# Recognizing the strands of a DNA glycosylase with a nanobody

An exposed run of β-strands poses a mixed chemical problem. Hydrophobic side chains lie among charged groups and backbone atoms, so a binder that displaces water from the former must also accommodate the latter. Here the strands belonged to a DNA-formamidopyrimidine glycosylase family protein from Acetobacteraceae, and the binder was a 115-residue nanobody.

Target sequence: MPELPEVETVMRGMRVHLEGHTISHASTHHTGLRWPFPPGLAKALSGRRVGGFARRGKYILITLSGGMVALLHLGMSGRIVLSRPDADEPVAPPARPAHLVIETRAGARCGLVDPRRFGMVDLV

Starting nanobody: QVQLVESGGGLVQAGGSLRLSCAASGFTSDPVVMAWYRQAPGKEREWVAAIIPVLKEAKYADSVKGRFTISRDNAKNTVYLQMNSLKPEDTAVYYCYVISDRKYWGQGTQVTVSA

The predicted pose of the binder on its target:
Amino acid sequence: MPELPEVETVMRGMRVHLEGHTISHASTHHTGLRWPFPPGLAKALSGRRVGGFARRGKYILITLSGGMVALLHLGMSGRIVLSRPDADEPVAPPARPAHLVIETRAGARCGLVDPRRFGMVDLV
Amino acid sequence: QVQLVESGGGLVQAGGSLRLSCAASGFTSDPVVMAWYRQAPGKEREWVAAIIPVLKEAKYADSVKGRFTISRDNAKNTVYLQMNSLKPEDTAVYYCYVISDRKYWGQGTQVTVSA
């Protein structure tokens, strides 16, 4: 599928920024995407170490400490916006707020922006 | 169209065993997650066990580890939950949950464990 190379590229970028790091803060905007976010999603992510990444079809799976797995699907319009902690920039607010934001203790930031809200986030 | 049909619930004495089945049909893409959840009256639905095929492992909530086993029969497209050493606290409606192209829930099967 032509979309699979895009999902693989996104996962690789997330791995570079997040793998091995501990989530210091997570936040959500809106109640969900195609489905409601899992209850307490931001709280459940906070404090967890990112163990690794796997992909199945268009799903990105993020293994977290404590045996938890986060599941991401970008749908048709979902994008991952990444920033590094050493990127010292005077940052204008983003044009669209991210629906899910994860920050690591090292200062990396990962935002899921899904304007059409056809994606999915779940915890298993 | 996807259908999930649970069976195997019932009334059992503490220490007993039950095997739940979830017959799954109509999937157009491979499952990403196959899981069991449960919900006791007045409580939130809670995760019990899952198979995540790409990780090649089964996962269990701490409260059921060593007592419950999740398994899959790919030929029958069926997911099982073998529940041993049942306790009254295991009393709940048990739901089959599958993620493939979207999220699917079964209608649930009641498990009641008497003291």

All complexes were modelled, and all binding outcomes were predicted from them rather than measured. A script chose the mutations, making each mutant from the best design so far, called the parent. Numbering is sequential along each chain and follows no antibody scheme.

## 1. L55F + K59A

Given L55F + K59A, the mutant was expected to bind far less well than the parent. In CDR2, Leu55 had rested on target Thr63 and Val69, while Lys59 had touched Val69 and hydrogen-bonded to the target's Gly67 backbone. The mutant could not be placed reliably, so neither the added ring nor the shortened side chain could be singled out.

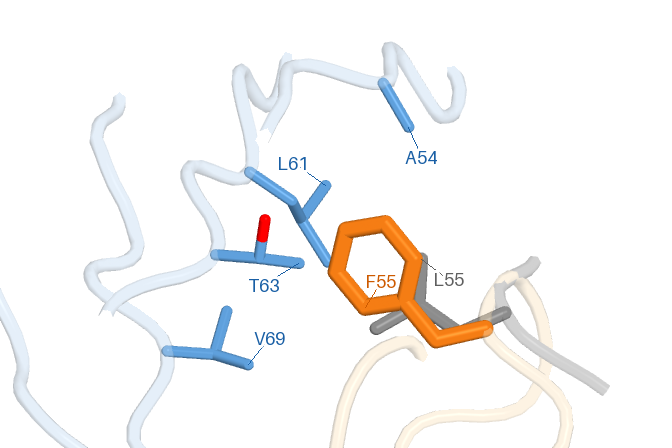
L55F is shown with the old side chain gray, the new one orange, and target Ala54, Leu61, Thr63 and Val69 blue. The close-ups each come from a single predicted structure, whose polar contacts are dashed; a bond that most other predictions lack is treated as absent in the text.

## 2. I99V + D101G

With I99V + D101G included, the binder was predicted to track the parent closely, and the parent was retained. In CDR3, Val99 kept target Tyr59 and Met120 and exchanged Asp122 for Leu71. Gly101 gained a backbone hydrogen bond to target Tyr59 as binder Ser100 lost one, suggesting that gains and losses cancelled.

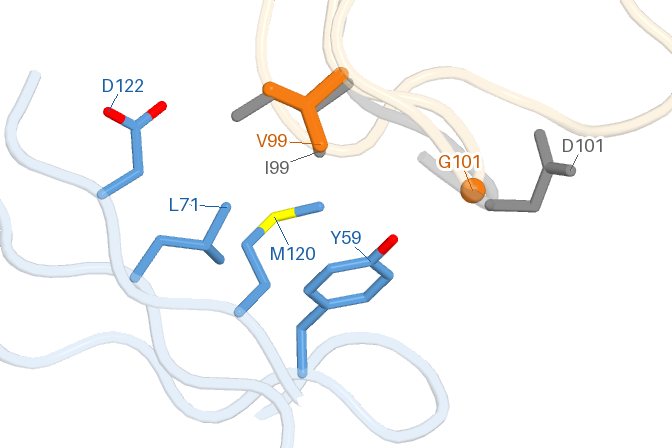
I99V + D101G is shown with target Tyr59, Leu71, Met120 and Asp122.

## 3. I99V + R102G

The model suggested that I99V + R102G enhanced recognition, and this mutant became the parent. Arg102 had lain against target Trp35 but also near the like charge of Arg34. Glycine removed that charge and made little contact. Val99 again reached target Leu71, and binder Lys103 gained a hydrogen bond to the target's Val121 backbone. Since mutant 2 shared I99V without benefit, relief of repulsion was a plausible cause, although R102G was never tested alone.

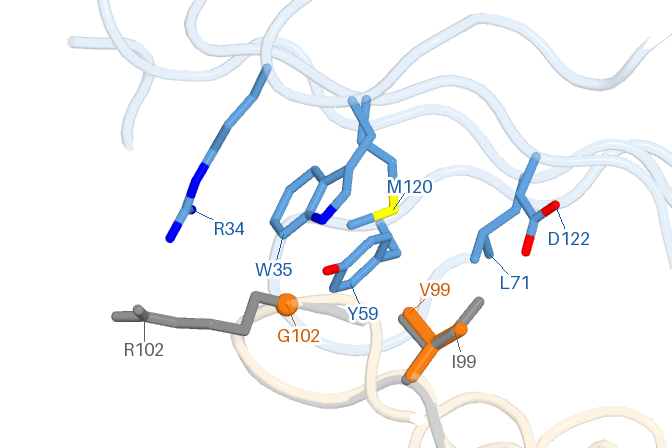
I99V + R102G appears with target Arg34, Trp35, Tyr59, Leu71 and Met120.

## 4. A50I + V54P + K59A + G102A

With A50I + V54P + K59A + G102A introduced, predicted affinity fell sharply. Binder Val54 had contacted target Ala54, Arg56 and Leu61. Proline may have distorted CDR2, and Ala59 could not supply lysine's hydrogen bond, but no dependable complex emerged to test either idea.

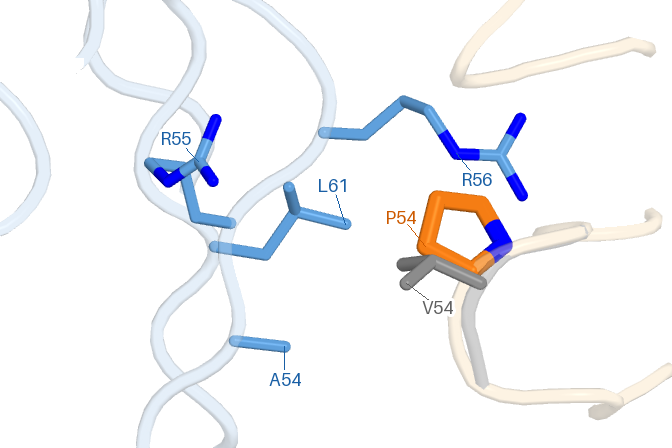
V54P is drawn beside target Ala54, Arg55, Arg56 and Leu61.

## 5. V54I + K103M

Computed binding under V54I + K103M was impaired. Met103 preserved lysine's packing against target Trp35 and Met120 but, lacking the amine, lost the Asp122 salt bridge and the Val121 backbone hydrogen bond. Ile54 kept target Ala54 while losing Arg56 and Leu61. Either set of losses could have mattered.

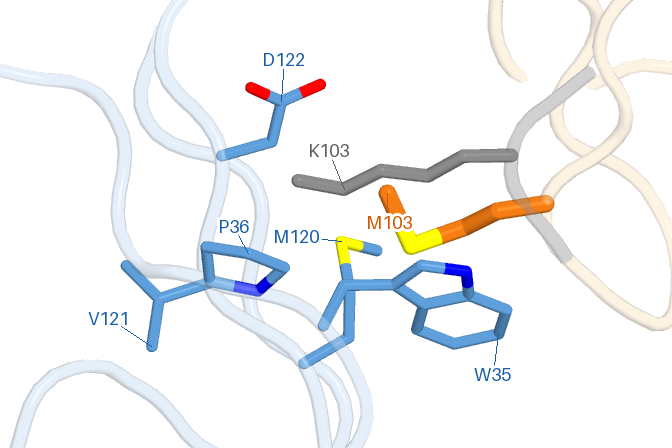
K103M is shown among target Trp35, Met120, Val121 and Asp122.

## 6. V99I + S100Y + G102R + K103R

If V99I + S100Y + G102R + K103R went ahead, the parent was predicted to be much the better binder. Ile99 lost target Leu71 and Met120, Tyr100 lost the backbone bond to target Tyr59, and Arg102 only grazed that ring. Arg103 stayed on target Trp35 and Met120 without bonding to Val121 or Asp122. Together, the larger side chains seemed to unseat CDR3.

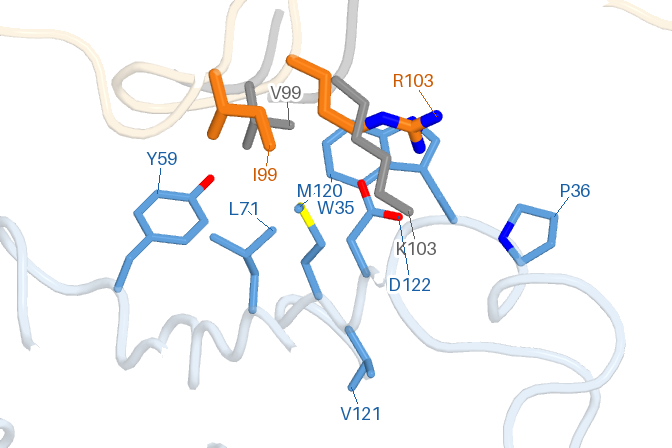
K103R + V99I appears with target Trp35, Tyr59, Leu71, Met120 and Asp122.

## 7. K59N + V99I

Given K59N + V99I, the mutant was expected to fall short of the parent. The shorter Asn59 lost lysine's hydrogen bond to target Gly67 and scarcely met Val69. Ile99 traded target Leu71 for Asp122, a less natural partner for a hydrocarbon. The two effects could not be separated.

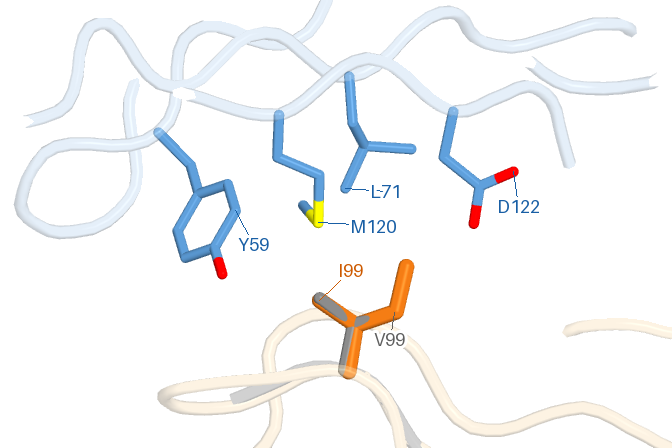
V99I is drawn with target Tyr59, Leu71, Met120 and Asp122.

## 8. V32K + L55G + K59L + Y97G

As long as it carried V32K + L55G + K59L + Y97G, the binder was predicted to underperform the parent severely. No trustworthy pose was found. In CDR1, Val32 had nestled against target Arg56, Tyr59 and Leu61, probably a poor setting for a positive charge. The other mutations removed side chains that had covered target Thr63 and Val69 or hydrogen-bonded to Gly67 and Asp122.

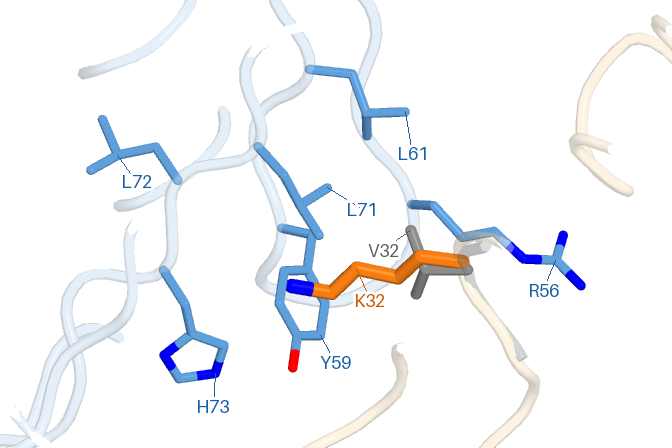
V32K, overlaid on the parent's pose, is shown with target Arg56, Tyr59, Leu61 and Leu71.

## 9. E57Q + S100A

The model suggested that E57Q + S100A left recognition about the same, and neither mutation was carried forward. Ala100 kept the hydrogen bond to target Tyr59, as befits a bond made through the backbone. Gln57 merely brushed target Gly67 and Val69, where glutamate had made no lasting contact.

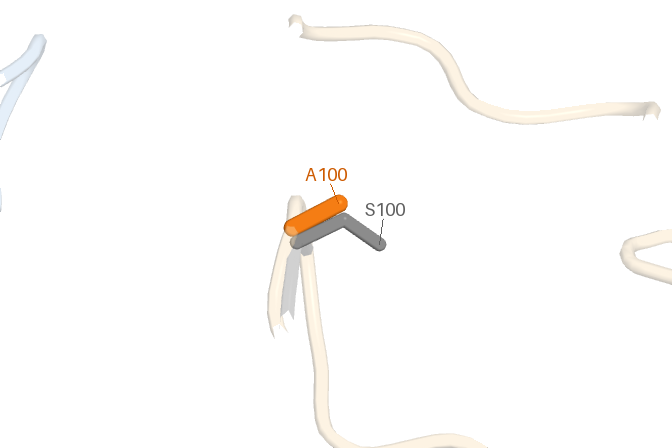
S100A is shown with no target residue near enough to draw.

## 10. A50K + L55A

With A50K + L55A introduced, modelled affinity dropped steeply. Ala50 had hardly reached target Val124, whereas Lys50 packed against it and hydrogen-bonded to the Gly67 and Val124 backbones. However, Ala55 lost target Thr63 and Val69, and binder Val54 slipped off target Ala54 and Leu61. The new bonds apparently could not repay the lost packing, the cost of burying a charge, or both.

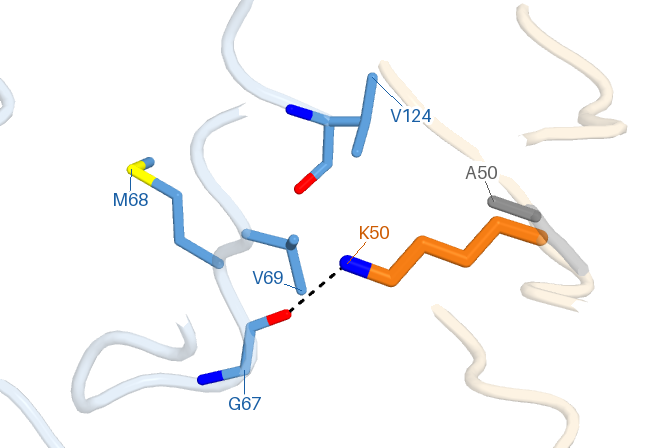
A50K appears with target Gly67, Met68, Val69 and Val124.

## 11. V33N + I52F + S100Y + K103R

Predicted binding under V33N + I52F + S100Y + K103R was greatly impaired. Binder Val33 and Ile52 had covered target Val124 and Val69, respectively. A polar amide and a rigid ring may have suited those valines poorly, but the complex was too uncertain to distinguish this from the effects of the CDR3 mutations.

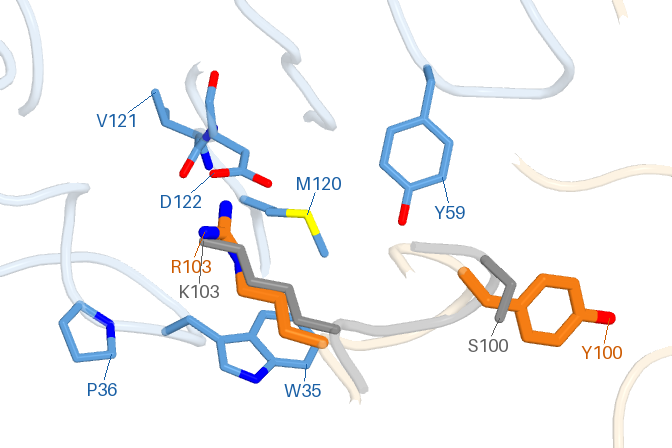
K103R + S100Y, overlaid on the parent's pose, is drawn with target Trp35, Tyr59, Met120 and Asp122.

## 12. V54S + K59V + V99Q + D101E

If V54S + K59V + V99Q + D101E was adopted, the parent was expected to remain by far the better binder. Polar groups replaced two packing valines, including Val99 against target Tyr59, Leu71 and Met120. Val59 lacked the donor for target Gly67, and Glu101 lengthened a residue whose backbone had bonded to target Arg34. Without a credible pose, the cause stayed unresolved.

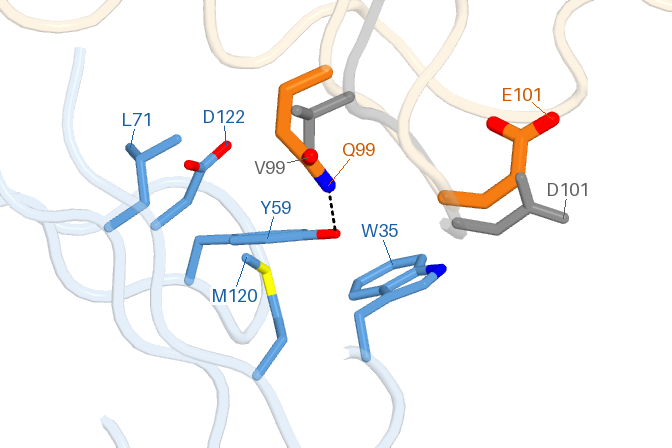
V99Q + D101E is shown with target Trp35, Tyr59, Leu71 and Met120.

## 13. V54I + G102D

Given V54I + G102D, the mutant was expected to bind less well than the parent. Asp102 gained a salt bridge to target Arg34, plus packing and a hydrogen bond with Trp35. Yet Ile54 lost target Leu61, binder Leu55 lost target Val69, and binder Lys103 lost its bond to target Val121. Local charge pairing may have come at the expense of overall fit.

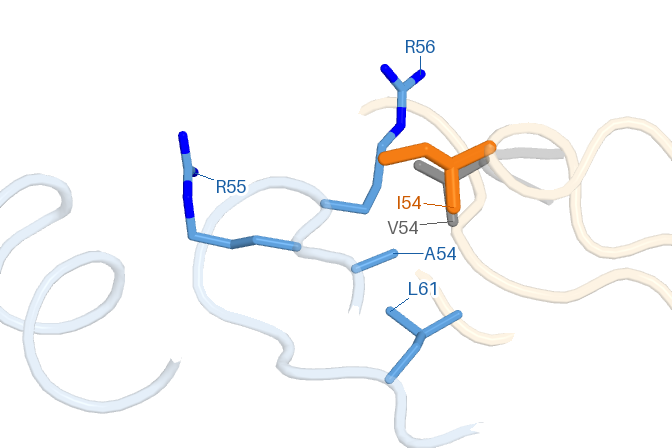
V54I appears beside target Ala54, Arg55, Arg56 and Leu61.

## 14. L55I + Y97D + V99I + S100K

With L55I + Y97D + V99I + S100K included, the binder was predicted to trail far behind the parent. Tyr97 had hydrogen-bonded to target Asp122, so Asp97 may have set two carboxylates together. The isoleucines altered packing positions, and Lys100 added bulk near target Tyr59. No reliable structure showed which change mattered.

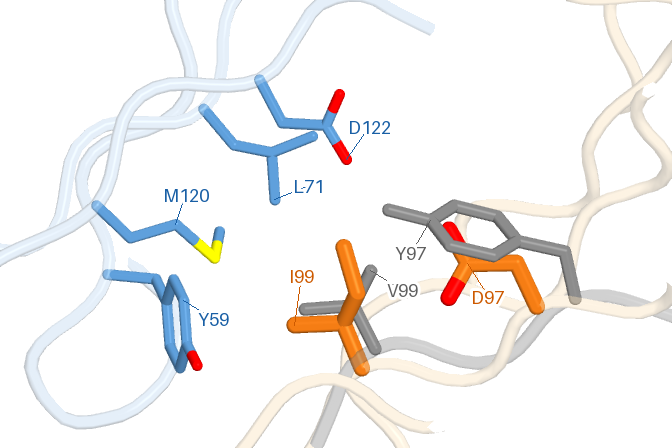
V99I + Y97D is drawn with target Tyr59, Leu71, Met120 and Asp122.

## 15. D30E + V33L + E57Q + K59N

The model suggested that D30E + V33L + E57Q + K59N enhanced recognition, and this mutant became the parent. The longer Leu33 reached target Leu71 as well as Val124. Binder Val32 also gained Leu71, and binder Ala50 and Ile52 closed on Val124. Gln57 and Asn59 both hydrogen-bonded to the target's Gly67 backbone, and Asn59 also to that of Val124. Glu30 touched target Arg56 but gave up aspartate's salt bridge.

Fuller hydrophobic packing, bordered by neutral amides, probably outweighed the losses. E57Q and K59N had each appeared earlier without benefit, so the gain could be assigned only to the combination.

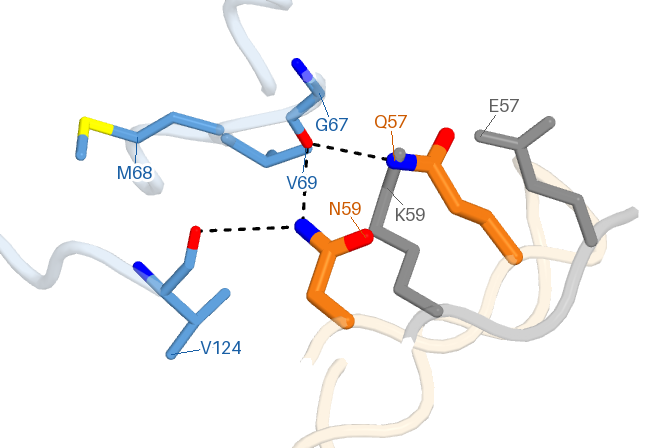
K59N + E57Q is shown with target Gly67, Met68, Val69 and Val124.

## 16. A50S + D101G

With A50S + D101G introduced, computed affinity fell. The polar Ser50 drew away from target Val124, which also lost packing from binder Ile52 and a hydrogen bond from binder Asn59. Gly101 took over Ser100's backbone bond to target Tyr59. That exchange had been tolerated in mutant 2, making the disturbance around Val124 the likelier cause.

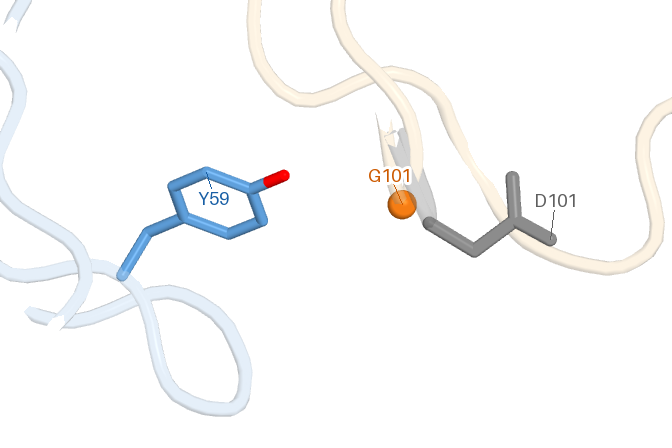
D101G appears beside target Tyr59.

## 17. L33F + Q57W

Predicted binding under L33F + Q57W was severely impaired. Phe33 still met target Leu71 and Val124, and Trp57 kept the bond to target Gly67 while adding Val69. However, binder Val32 lost Leu71, and binder Trp47 and Ala50 lost Val124. The rings may have propped the surfaces apart, although the contacts only partly explained so large a decline.

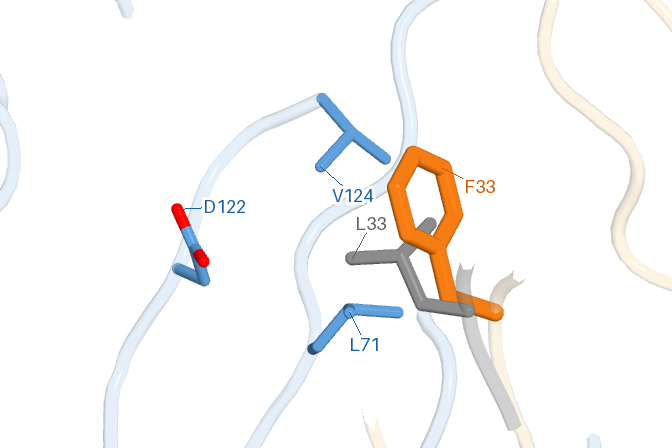
L33F is drawn with target Leu71, Asp122 and Val124.

## 18. P31D + I52Y

If P31D + I52Y went ahead, the parent was predicted to bind far better than the mutant. Pro31 had made no persistent contact but may have shaped CDR1, while Ile52 had spanned target Val69 and Val124, perhaps leaving no room for tyrosine. The mutant's placement was too doubtful to confirm either explanation.

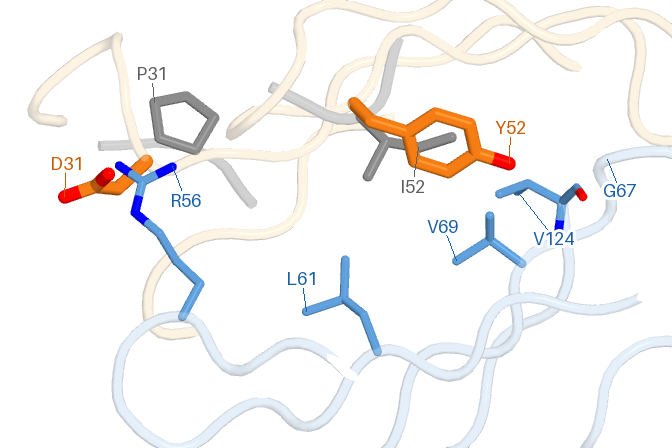
I52Y + P31D, overlaid on the parent's pose, appears with target Arg56, Leu61, Val69 and Val124.

## 19. Y97N + K103R

Given Y97N + K103R, the mutant was expected to surpass the parent, and both mutations were kept. Arg103, like lysine, lay along target Trp35 and Met120 and formed a salt bridge with Asp122. Asn97 gave up tyrosine's hydrogen bond to that aspartate, and some packing on target Leu61 and Leu71 was lost elsewhere. The contacts did not explain the gain. Possibly the smaller residue at 97 made room for arginine, which had missed the salt bridge in mutant 6.

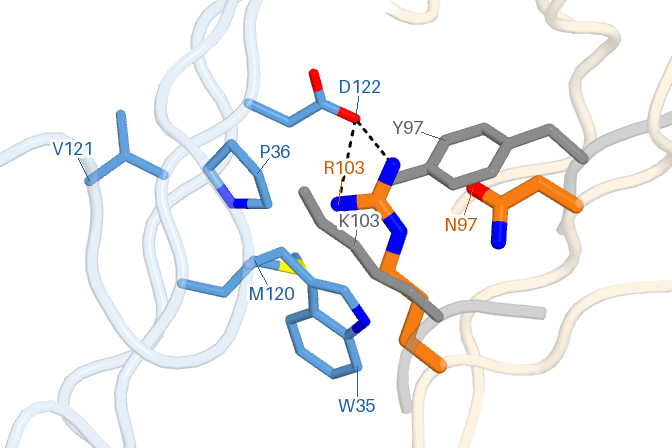
K103R + Y97N is shown with target Trp35, Met120, Val121 and Asp122.

## The final design

Mutant 19 was the best overall and was predicted to bind far better than the starting nanobody. It carried D30E + V33L + E57Q + K59N + Y97N + I99V + R102G + K103R.

Final sequence: QVQLVESGGGLVQAGGSLRLSCAASGFTSEPVLMAWYRQAPGKEREWVAAIIPVLKQANYADSVKGRFTISRDNAKNTVYLQMNSLKPEDTAVYYCNVVSDGRYWGQGTQVTVSA

Its confidently modelled interface extended into the framework, where Tyr37 hydrogen-bonded to target Asp122, Glu44 met target Pro39, and Trp47 covered target Val124.

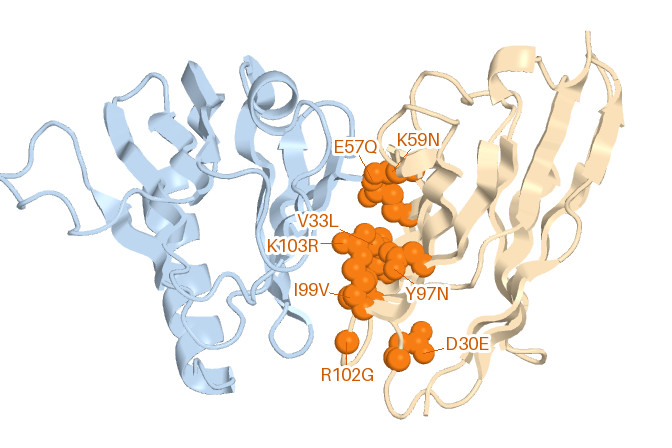
The whole final complex is shown with the target pale blue, the binder pale orange, and side chains that differ from the start as orange spheres.

## What this target wants from a binder

The predictions favored aliphatic side chains of modest size across the strands: binder Val32 on target Arg56, Tyr59 and Leu61; Leu55 on target Thr63 and Val69; Val99 on target Tyr59 and Leu71; and Leu33, Ala50 and Ile52 around target Val124.

At the margins, they favored the amides of binder Gln57 and Asn59 against the target backbone, a backbone bond from position 100 to target Tyr59, and glycine at 102. Position 103 was best served by a long cation that crossed target Trp35 and Met120 to reach Asp122, particularly arginine accompanied by Asn97.

Designs with aromatic rings at binder positions 33, 52 or 55, a truncated Leu55, or polar groups in the hydrophobic patch were disfavored, although each such change was tested alongside others. Added hydrogen bonds or salt bridges brought no predicted benefit when hydrophobic packing was lost with them.